Q: The target is a GNAT family acetyltransferase from Pseudomonadota, possibly a single domain of it: MLGLPAIRLATPADAQAIAALSRDAIERGLHWRYTPARILAAIRSRTTNVAVAHGTGALHAFAIMDYGDTTAHLVLLGVQTTQRRRGLGARLLTWLEDAARIAGIERVDVECRADNPGAIAFYRRCGYRVQGVFPHYYEGRIDAVRLAKTLLQDAPDRDQM

The starting design is a 63-residue minibinder: MRIEMKDGYIIIDGIEKESKLPRRIAFVESNGYEVIKVKRKKVIVDGEEKTRFIIKARPKKKR

Predicted starting complex, target first:
């Protein structure tokens, strides 16, 4: 696709750029928690996928999804400010959701800042539904909105055979 | 567990129990993938050797 970045799993070489994007796009107004070391740990984790979208040699977007047995948690999703409104966030999220669904994950949970209506609107457009609000979730100061999406499953269930 | 997608394959790595394999395989296959390999590997978790299971699958076919 012309102008669309390729999506792939991150490697350790991506950790610095991912951490910087998290600091600048997601953690604005908060302490920087997703430092390069923490991103590298996520890349190495047996329960986590870190996905990236690169265009023209630059990181445009990334996402981190943590996997349980039947549920997954979207830990972070960040898109460079200059790359917004190109559908990159949705492409990354769909890429991760498809893998999760195929592997048997039934639901994805996410939190985002209540003071970020753009993020809330984005997740709703992607099929997520608001589940509630966690007061003072971020640093005891900023509320979180919790959203969830049920992934469509067609796996045979033998319990009733 | 960790899920990797590359070259048309999906790899589900780090499945903790053999008893979970039949249901996991059923999910994968019902979603249009065929399981082509199931492996076991030894890993160290908190200083102990444990067995983990890996499913490798590919799309059944393109229309």
């Amino acid at each position: 696709m012309l102008g669309l970045p390729a999506i792939r799993l991150a490697t350790p070489a991506d950790a610095q750029a991912i951490a910087a994007l998290s600091r600048d796009a997601i953690e604005r107004g908060l302490h920087w928690r997703y430092t390069p070391a923490r991103i590298l740990a996520a890349i190495r984790s047996r329960t986590t996928n870190v996905a990236v979208a690169h265009g023209t040699g630059a990181l445009h977007a990334f996402a981190i999804m943590d996997y349980g047995d039947t549920t997954a948690h979207l830990v972070l999703l960040g898109v460079q400010t200059t790359q917004r409104r190109r559908g990159l966030g949705a492409r990354l999220l769909t890429w991760l959701e498809d893998a999760a669904r195929i592997a048997g994950i039934e639901r994805v949970d996410v939190e985002c800042r209540a003071d970020n209506p753009g993020a809330i609107a984005f997740y709703r457009r992607c099929g997520y539904r608001v589940q509630g609000v966690f007061p003072h979730y971020y640093e005891g100061r900023i509320d979180a909105v919790r959203l969830a999406k049920t992934l469509l499953q067609d796996a045979p269930d033998r319990d009733q055979m | 567990m960790r899920i990797e997608m590359k070259d048309g394959y999906i790899i589900i790595d780090g499945i903790e129990k053999e008893s979970k394999l039949p249901r996991r395989i059923a999910f994968v296959e019902s979603n249009g993938y065929e399981v082509i390999k199931v492996k076991r590997k030894k890993v160290i978790v908190d200083g102990e050797e444990k067995t983990r299971f890996i499913i490798k699958a590919r799309p059944k076919k393109k229309r």

How does it sit?

A: Binder residues I3, M5, I10, I12 and Y33 cover a nonpolar helical patch formed by target A99, I102 and A103. The binder's first strand hydrogen-bonds to target R46 and N49, while its helix reaches target D69 and R101. All structures and outcomes here are computed predictions, untested by experiment.

Q: Binder F27 rests on target G104 and Q153, and binder S30 grazes target D154 and P156. Would F27Y/S30N help or hurt the interaction?

A: Neither, really, by prediction. Y27 keeps target G104 and hydrogen-bonds to target E106, while N30 finds no steady partner. The new bond may just offset lost packing. The start remains the template, the best design so far, on which each variant is built.

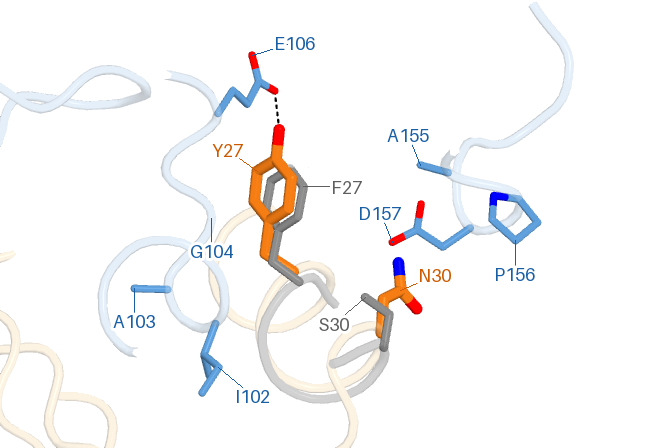
F27Y/S30N near target G104, E106 and P156, with old side chains gray, new ones orange and target residues blue. Dashes in these pictures mark polar contacts in a single prediction; a bond that most other predictions lack is treated as absent in the text.

Q: Binder R2 lies against target R46, their backbones hydrogen-bonded. Binder N31 bonds to target R101 and touches target I102. Is R2I/N31Y beneficial, detrimental or neutral?

A: Predicted neutral, so the template stays. I2 lies along target R46, T47 and T48, and Y31 against target R101 and I102. Added packing seems to compensate for the lost hydrogen bonds.

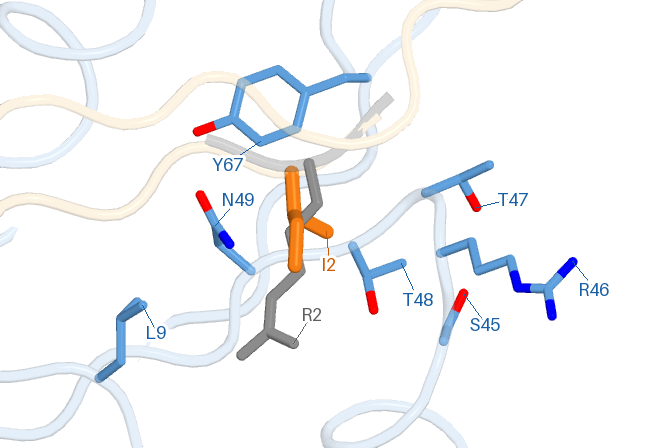
R2I beside target R46, T47 and T48.

Q: R2K/E4D changes that same arginine and shortens binder E4, which touches target L9. Better binder, worse binder or equivalent?

A: A better binder by prediction, and the new template. K2 keeps the bond to target R46 and adds hydrogen bonds to the backbone of target I43, S45 and T48. D4 still touches target L9, and binder M5 gains target D98. Lysine's compact ammonium group probably suits the carbonyls at this helix end, though either substitution could contribute.

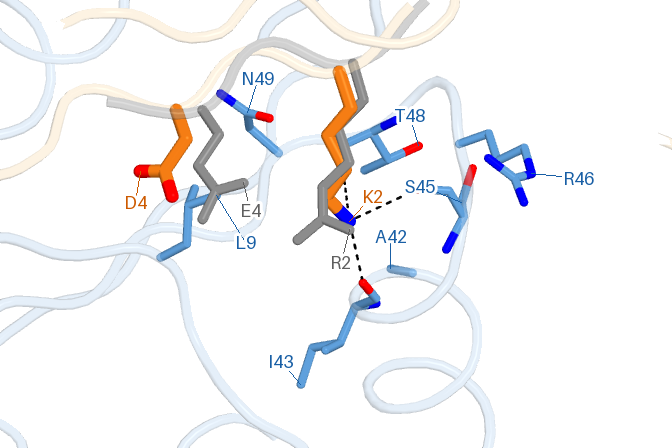
R2K/E4D with target L9, I43, S45, R46 and T48.

Q: Binder M1 contacts target I105, and binder I12 contacts target A103. Would M1I/I12E help or hurt?

A: Hurt, and greatly, in the prediction. No reliable pose emerges, so the new contacts are unknown. Burying glutamate against a nonpolar alanine is a plausible cost.

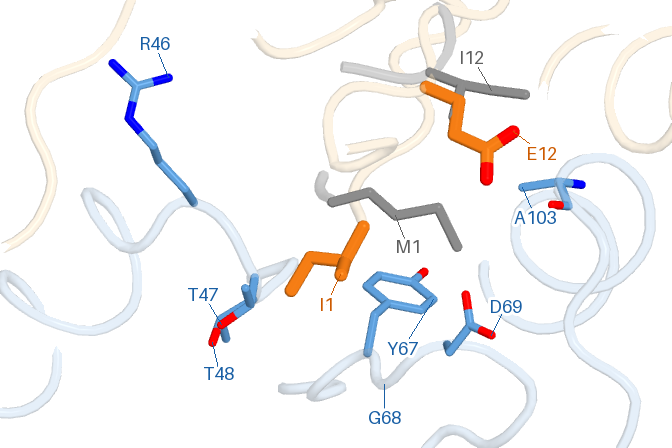
M1I/I12E laid onto the earlier design's pose, near target R46, Y67 and A103.

Q: Binder E16 has no steady target contact, while F27 sits on target G104 and Q153. Which label fits E16Q/F27S: beneficial, detrimental or neutral?

A: Beneficial, as modelled, and both substitutions join the template. S27 hydrogen-bonds to the backbone of target R101, I102 and G104, while Q16 only brushes target D69. Binder M1 gains target Y67, and binder D13 forms a salt bridge with target R46. A small hydroxyl side chain may let the binder settle closer to the end of the target helix.

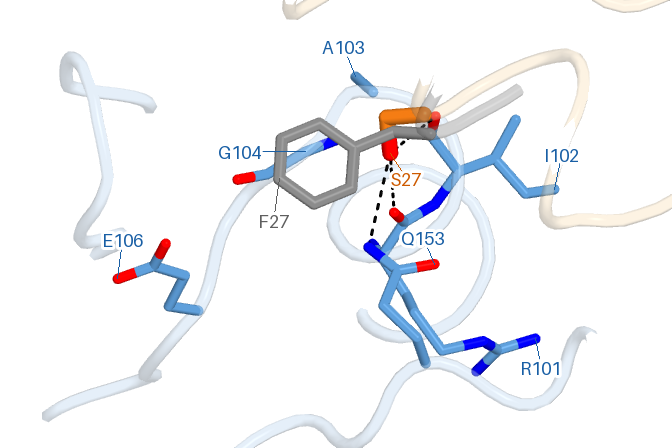
F27S beside target R101, I102 and G104.

Q: Binder I10 leans on target I102, and binder I15 grazes target R46. Does I10E/I15M make a better, worse or equivalent binder?

A: A far worse one is predicted, with no dependable placement on the target. A carboxylate facing target I102 would probably shed water without gaining a partner, although I15M may also matter.

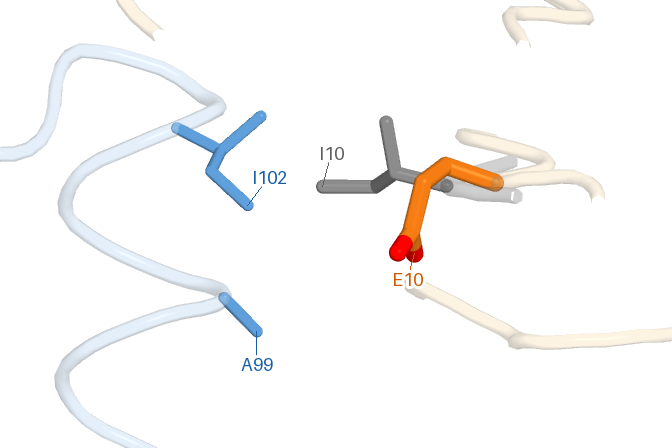
I10E near target A99 and I102.

Q: Binder I3 nestles among target Y67, A99 and A103. Binder R24 bonds to the backbone of target D69 and A103 and pairs with that aspartate's charge. Would I3F/R24L help or hurt?

A: It is expected to hurt badly. F3 retains a backbone bond to target N49 but now packs against target A99 and I102. L24 simply rests on target A103, and binder M1 loses target Y67 and I105. Both the bulky ring and the missing polar bonds could be responsible.

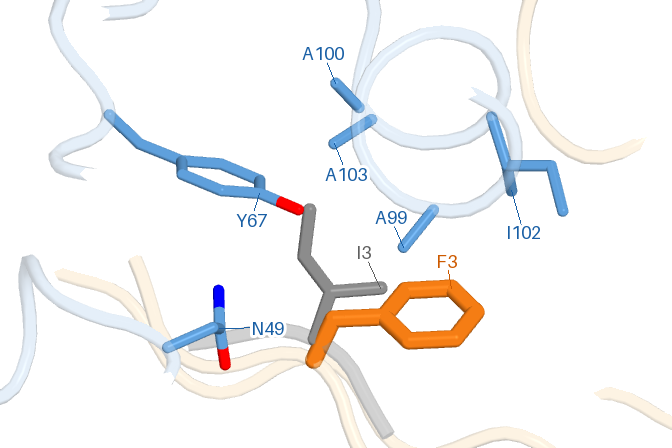
I3F among target N49, Y67, A99 and I102.

Q: R24M/S30T replaces that arginine along with binder S30, which in this template hydrogen-bonds to target Q153. Beneficial, detrimental or neutral?

A: Strongly detrimental, by prediction. M24 only skims target I102 and A103, and T30 has no lasting contact. Methionine is long and flexible but lacks arginine's hydrogen-bond donors, which may explain the drop.

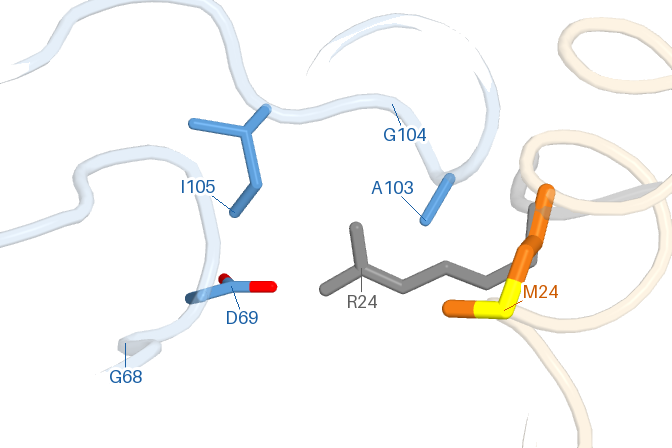
R24M near target D69 and A103.

Q: Binder R24 bridges target D69 and A103, and binder N31 now bonds to target R101 and Q153. Evaluate R24N/N31D: better, worse or equivalent?

A: Much worse in predicted binding, and without a trustworthy pose. Asparagine is probably too short to span the gap, and aspartate's side chain cannot donate a hydrogen bond to a backbone carbonyl.

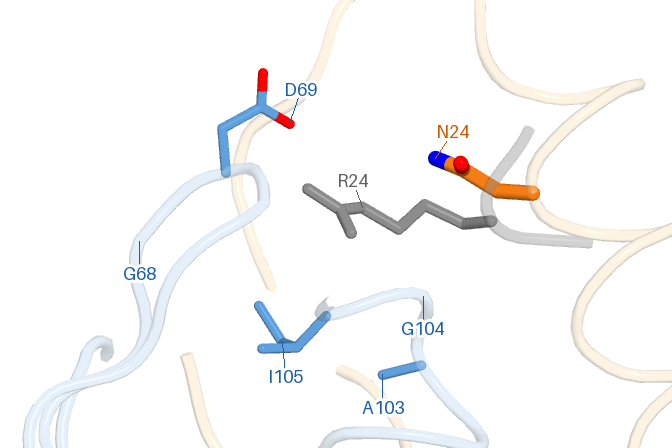
R24N laid onto the earlier design's pose, near target D69 and A103.

Q: Binder I25 makes no steady target contact, and binder Y33 covers target I102. Would I25K/Y33Q help or hurt?

A: Hurt severely, the prediction says, leaving the binding arrangement uncertain. Glutamine offers less nonpolar surface to target I102, and K25 might disturb the binder's own fold. The two effects cannot be separated.

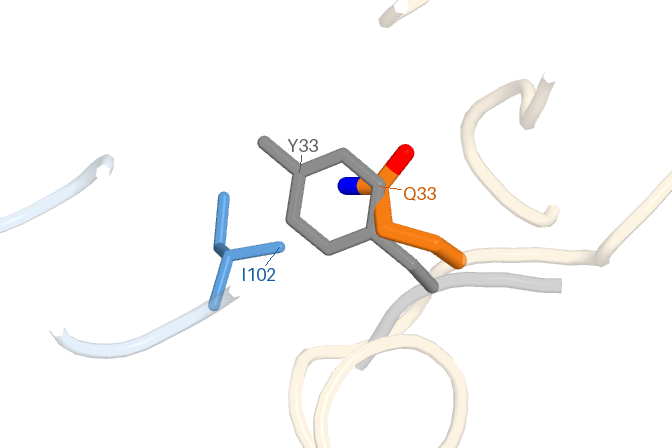
Y33Q beside target I102.

Q: Binder K2 bonds to the backbone of target I43, S45, R46 and T48. Binder R23 bonds to the backbone of target G104 and pairs with target E106. Is K2E/R23K beneficial, detrimental or neutral?

A: Detrimental, as computed. E2 makes only glancing contacts around target R46. K23 keeps the salt bridge but loses the backbone bond. Glutamate cannot donate to carbonyls as lysine does, a likely part of the cost.

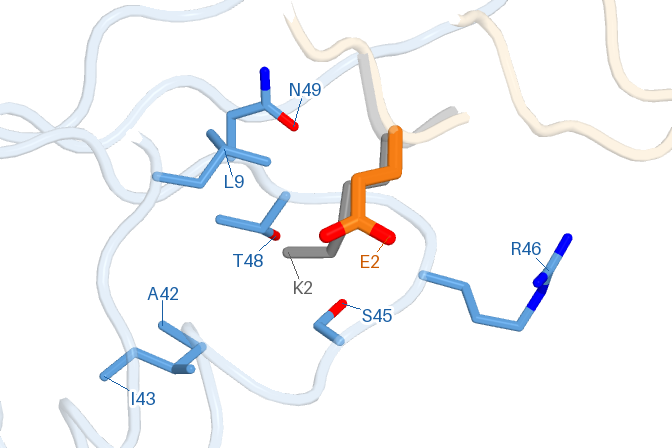
K2E near target I43, S45, R46 and T48.

Q: M1Y/K2H alters that lysine and binder M1, which bonds to the backbone of target R46 and touches target Y67, A103 and I105. Better, worse or equivalent?

A: A far worse binder is expected, and no convincing pose appears. Tyrosine may fit poorly where methionine can bend, and histidine lacks lysine's reach and dependable charge.

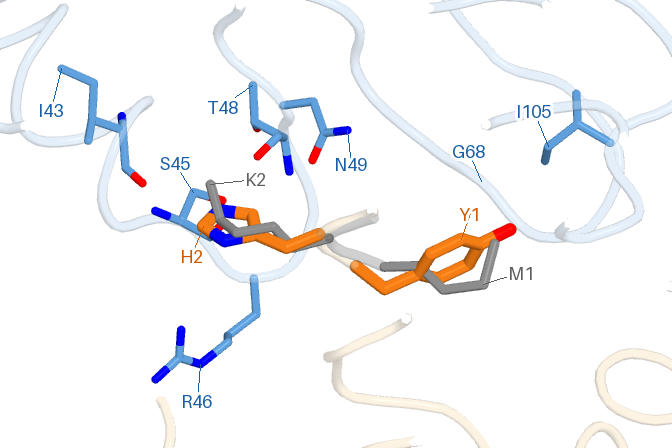
M1Y/K2H around target I43, R46, T48 and I105.

Q: Binder I15 brushes target R46, while binder N31 engages target R101, I102 and Q153. Would I15K/N31T help or hurt?

A: Hurt, by prediction. K15 has no stable partner, and T31 keeps only the packing against target I102. Binder S27 also loses its bonds to target R101 and I102, suggesting that these neighbors on the binder helix support each other.

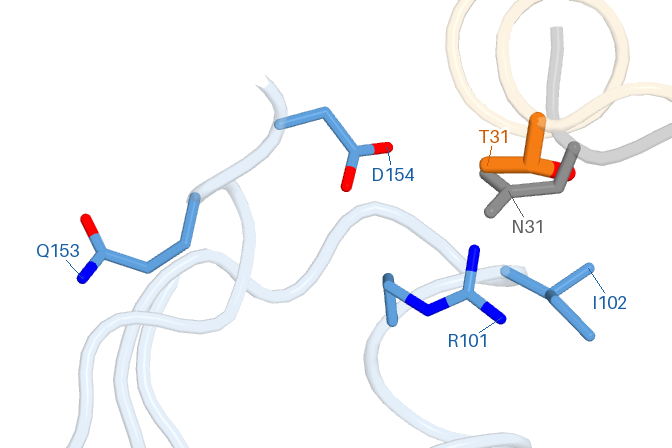
N31T beside target R101, I102 and Q153.

Q: Binder K20 and R24 both form salt bridges with target D69, and R24 also holds the target backbone. Choose a label for K20N/R24F: beneficial, detrimental or neutral.

A: Heavily detrimental, as modelled. N20 scarcely reaches target D69, F24 lies on target A103, and binder R23 loses its salt bridge to target E106. An aromatic ring apparently cannot stand in for this polar network.

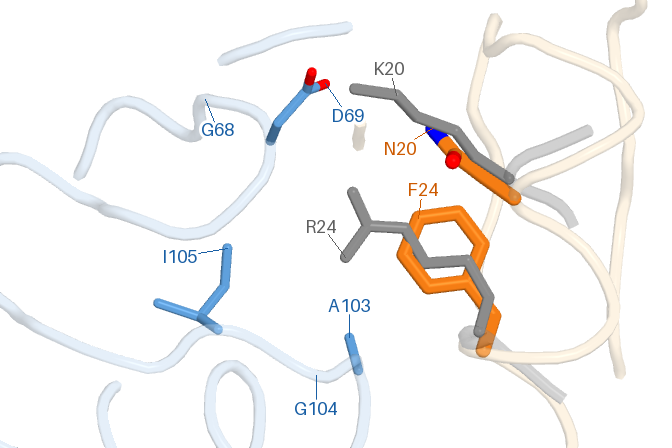
K20N/R24F near target D69, A103 and G104.

Q: Binder D4 touches target L9, and binder S27 bonds to the backbone of target R101, I102 and G104. Is D4E/S27R better, worse or equivalent?

A: Worse in predicted binding. E4 still touches target L9. R27 pairs with target E106 but keeps only the backbone bond to target G104, and binder M5 loses target W95 and D98. The new salt bridge seems insufficient to cover those losses.

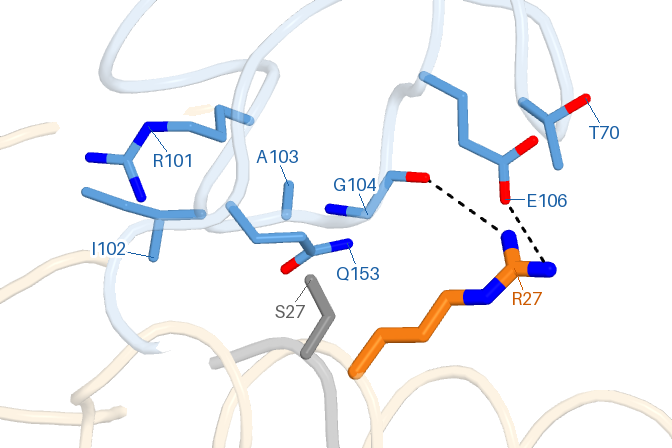
S27R with target R101, I102, G104 and E106.

Q: R24L/N31F puts nonpolar residues where the binder bonds to target D69, A103, R101 and Q153. Help or hurt?

A: It is predicted to hurt a great deal. L24 hardly meets target I102 and A103, F31 lies against target R101, I102 and A155, and binder M1 and I12 lose packing. Every variant lacking R24 fares far worse, which implicates that position, although it never changes alone.

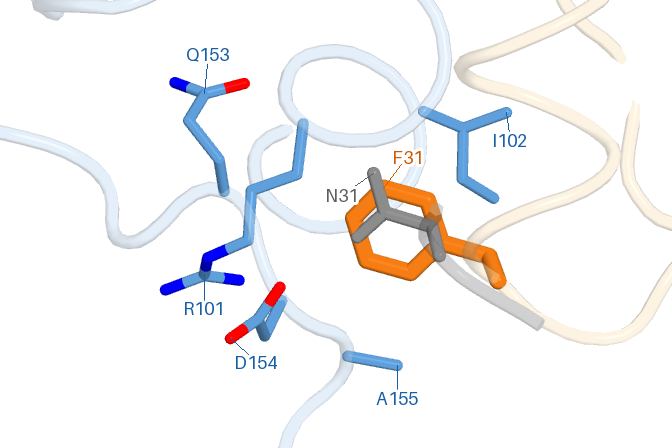
N31F beside target R101, I102 and A155.

Q: Binder V28 meets target I102 through packing and a backbone hydrogen bond, and binder N31 bonds to target R101 and Q153. Is V28L/N31Y beneficial, detrimental or neutral?

A: Very detrimental, by prediction. L28 nearly loses target I102, while Y31 contacts target R101, I102 and A155 and bonds to the backbone of target L152. Since N31Y is tolerated alongside R2I, the larger leucine is suspect, though that comparison involves a different template.

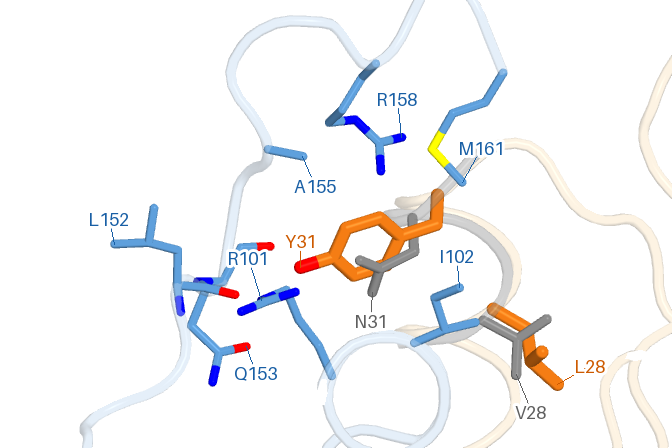
V28L/N31Y near target R101, I102, L152 and A155.

Q: Binder I15 skims target R46, and binder S27 holds the backbone around target I102. Evaluate I15V/S27R: better, worse or equivalent?

A: About equivalent, as computed, so the template stands. V15 still skims target R46. R27 rests on target G104 and takes over the salt bridge to target E106 from binder R23. Arginine can evidently be tolerated here, hinting that D4E contributes to the decline with D4E/S27R.

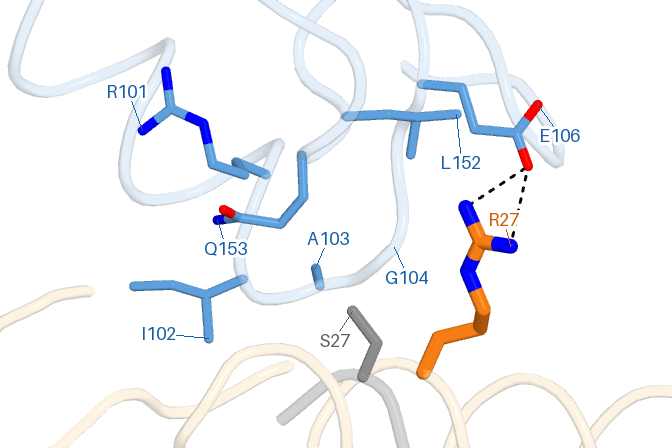
S27R near target G104, E106 and Q153.

Q: Binder K20 packs and pairs with target D69, while binder R52 presses against the similarly charged target R46. Would K20L/R52H help or hurt?

A: Help, by prediction, and this becomes the template. L20 still lies against target D69, and H52 only grazes target R46. Binder K17 now forms a salt bridge with target D69, while binder R24 loses its own but keeps its backbone bonds. Binder D13 also stops pairing with target R46. Relief of charge repulsion is a plausible reason for the gain, but neither substitution is isolated.

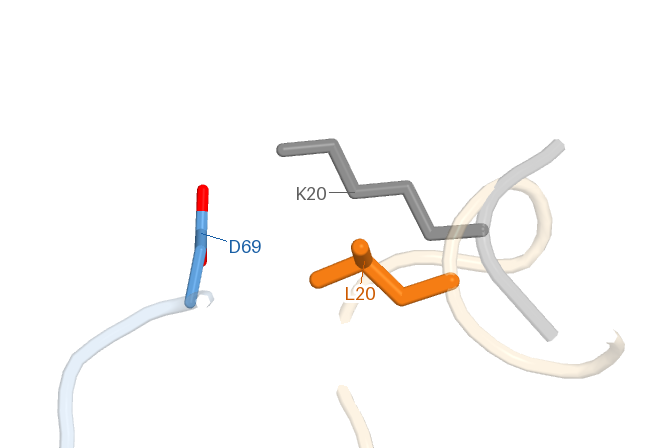
K20L beside target D69.

Q: Which design is best overall?

A: The one carrying R2K/E4D/E16Q/K20L/F27S/R52H, with a confidently modelled interface and far better predicted binding than the start: MKIDMKDGYIIIDGIQKESLLPRRIASVESNGYEVIKVKRKKVIVDGEEKTHFIIKARPKKKR

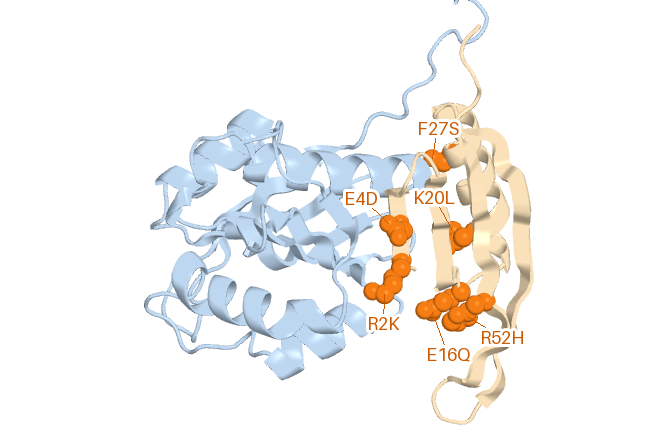
The whole final complex, with the target pale blue, the binder pale orange and side chains that differ from the start as orange spheres.

Q: What does this target want from a binder?

A: The predictions favor a nonpolar center edged by hydrogen-bond donors that reach exposed target backbone. Binder M1, I3, M5, I10, I12, V28 and Y33 supply the center, covering target Y67, A99, I102, A103 and I105.

Around it, they favor lysine at binder position 2 for the backbone of target I43, S45 and T48, and arginine at 24 for that of target D69 and A103. Serine at 27 and asparagine at 31 suit the helix end around target R101, though both positions tolerate some alternatives. Binder K17 and R23 complement the acidic target D69 and E106, and aspartate may be preferable at binder position 4.

The predictions argue against replacing binder R24, putting acids at positions 2, 10 or 12, or enlarging residues 1, 3 or 28, and possibly against facing target R46 with arginine at 52. Because the substitutions come in pairs, each single-position preference remains an inference.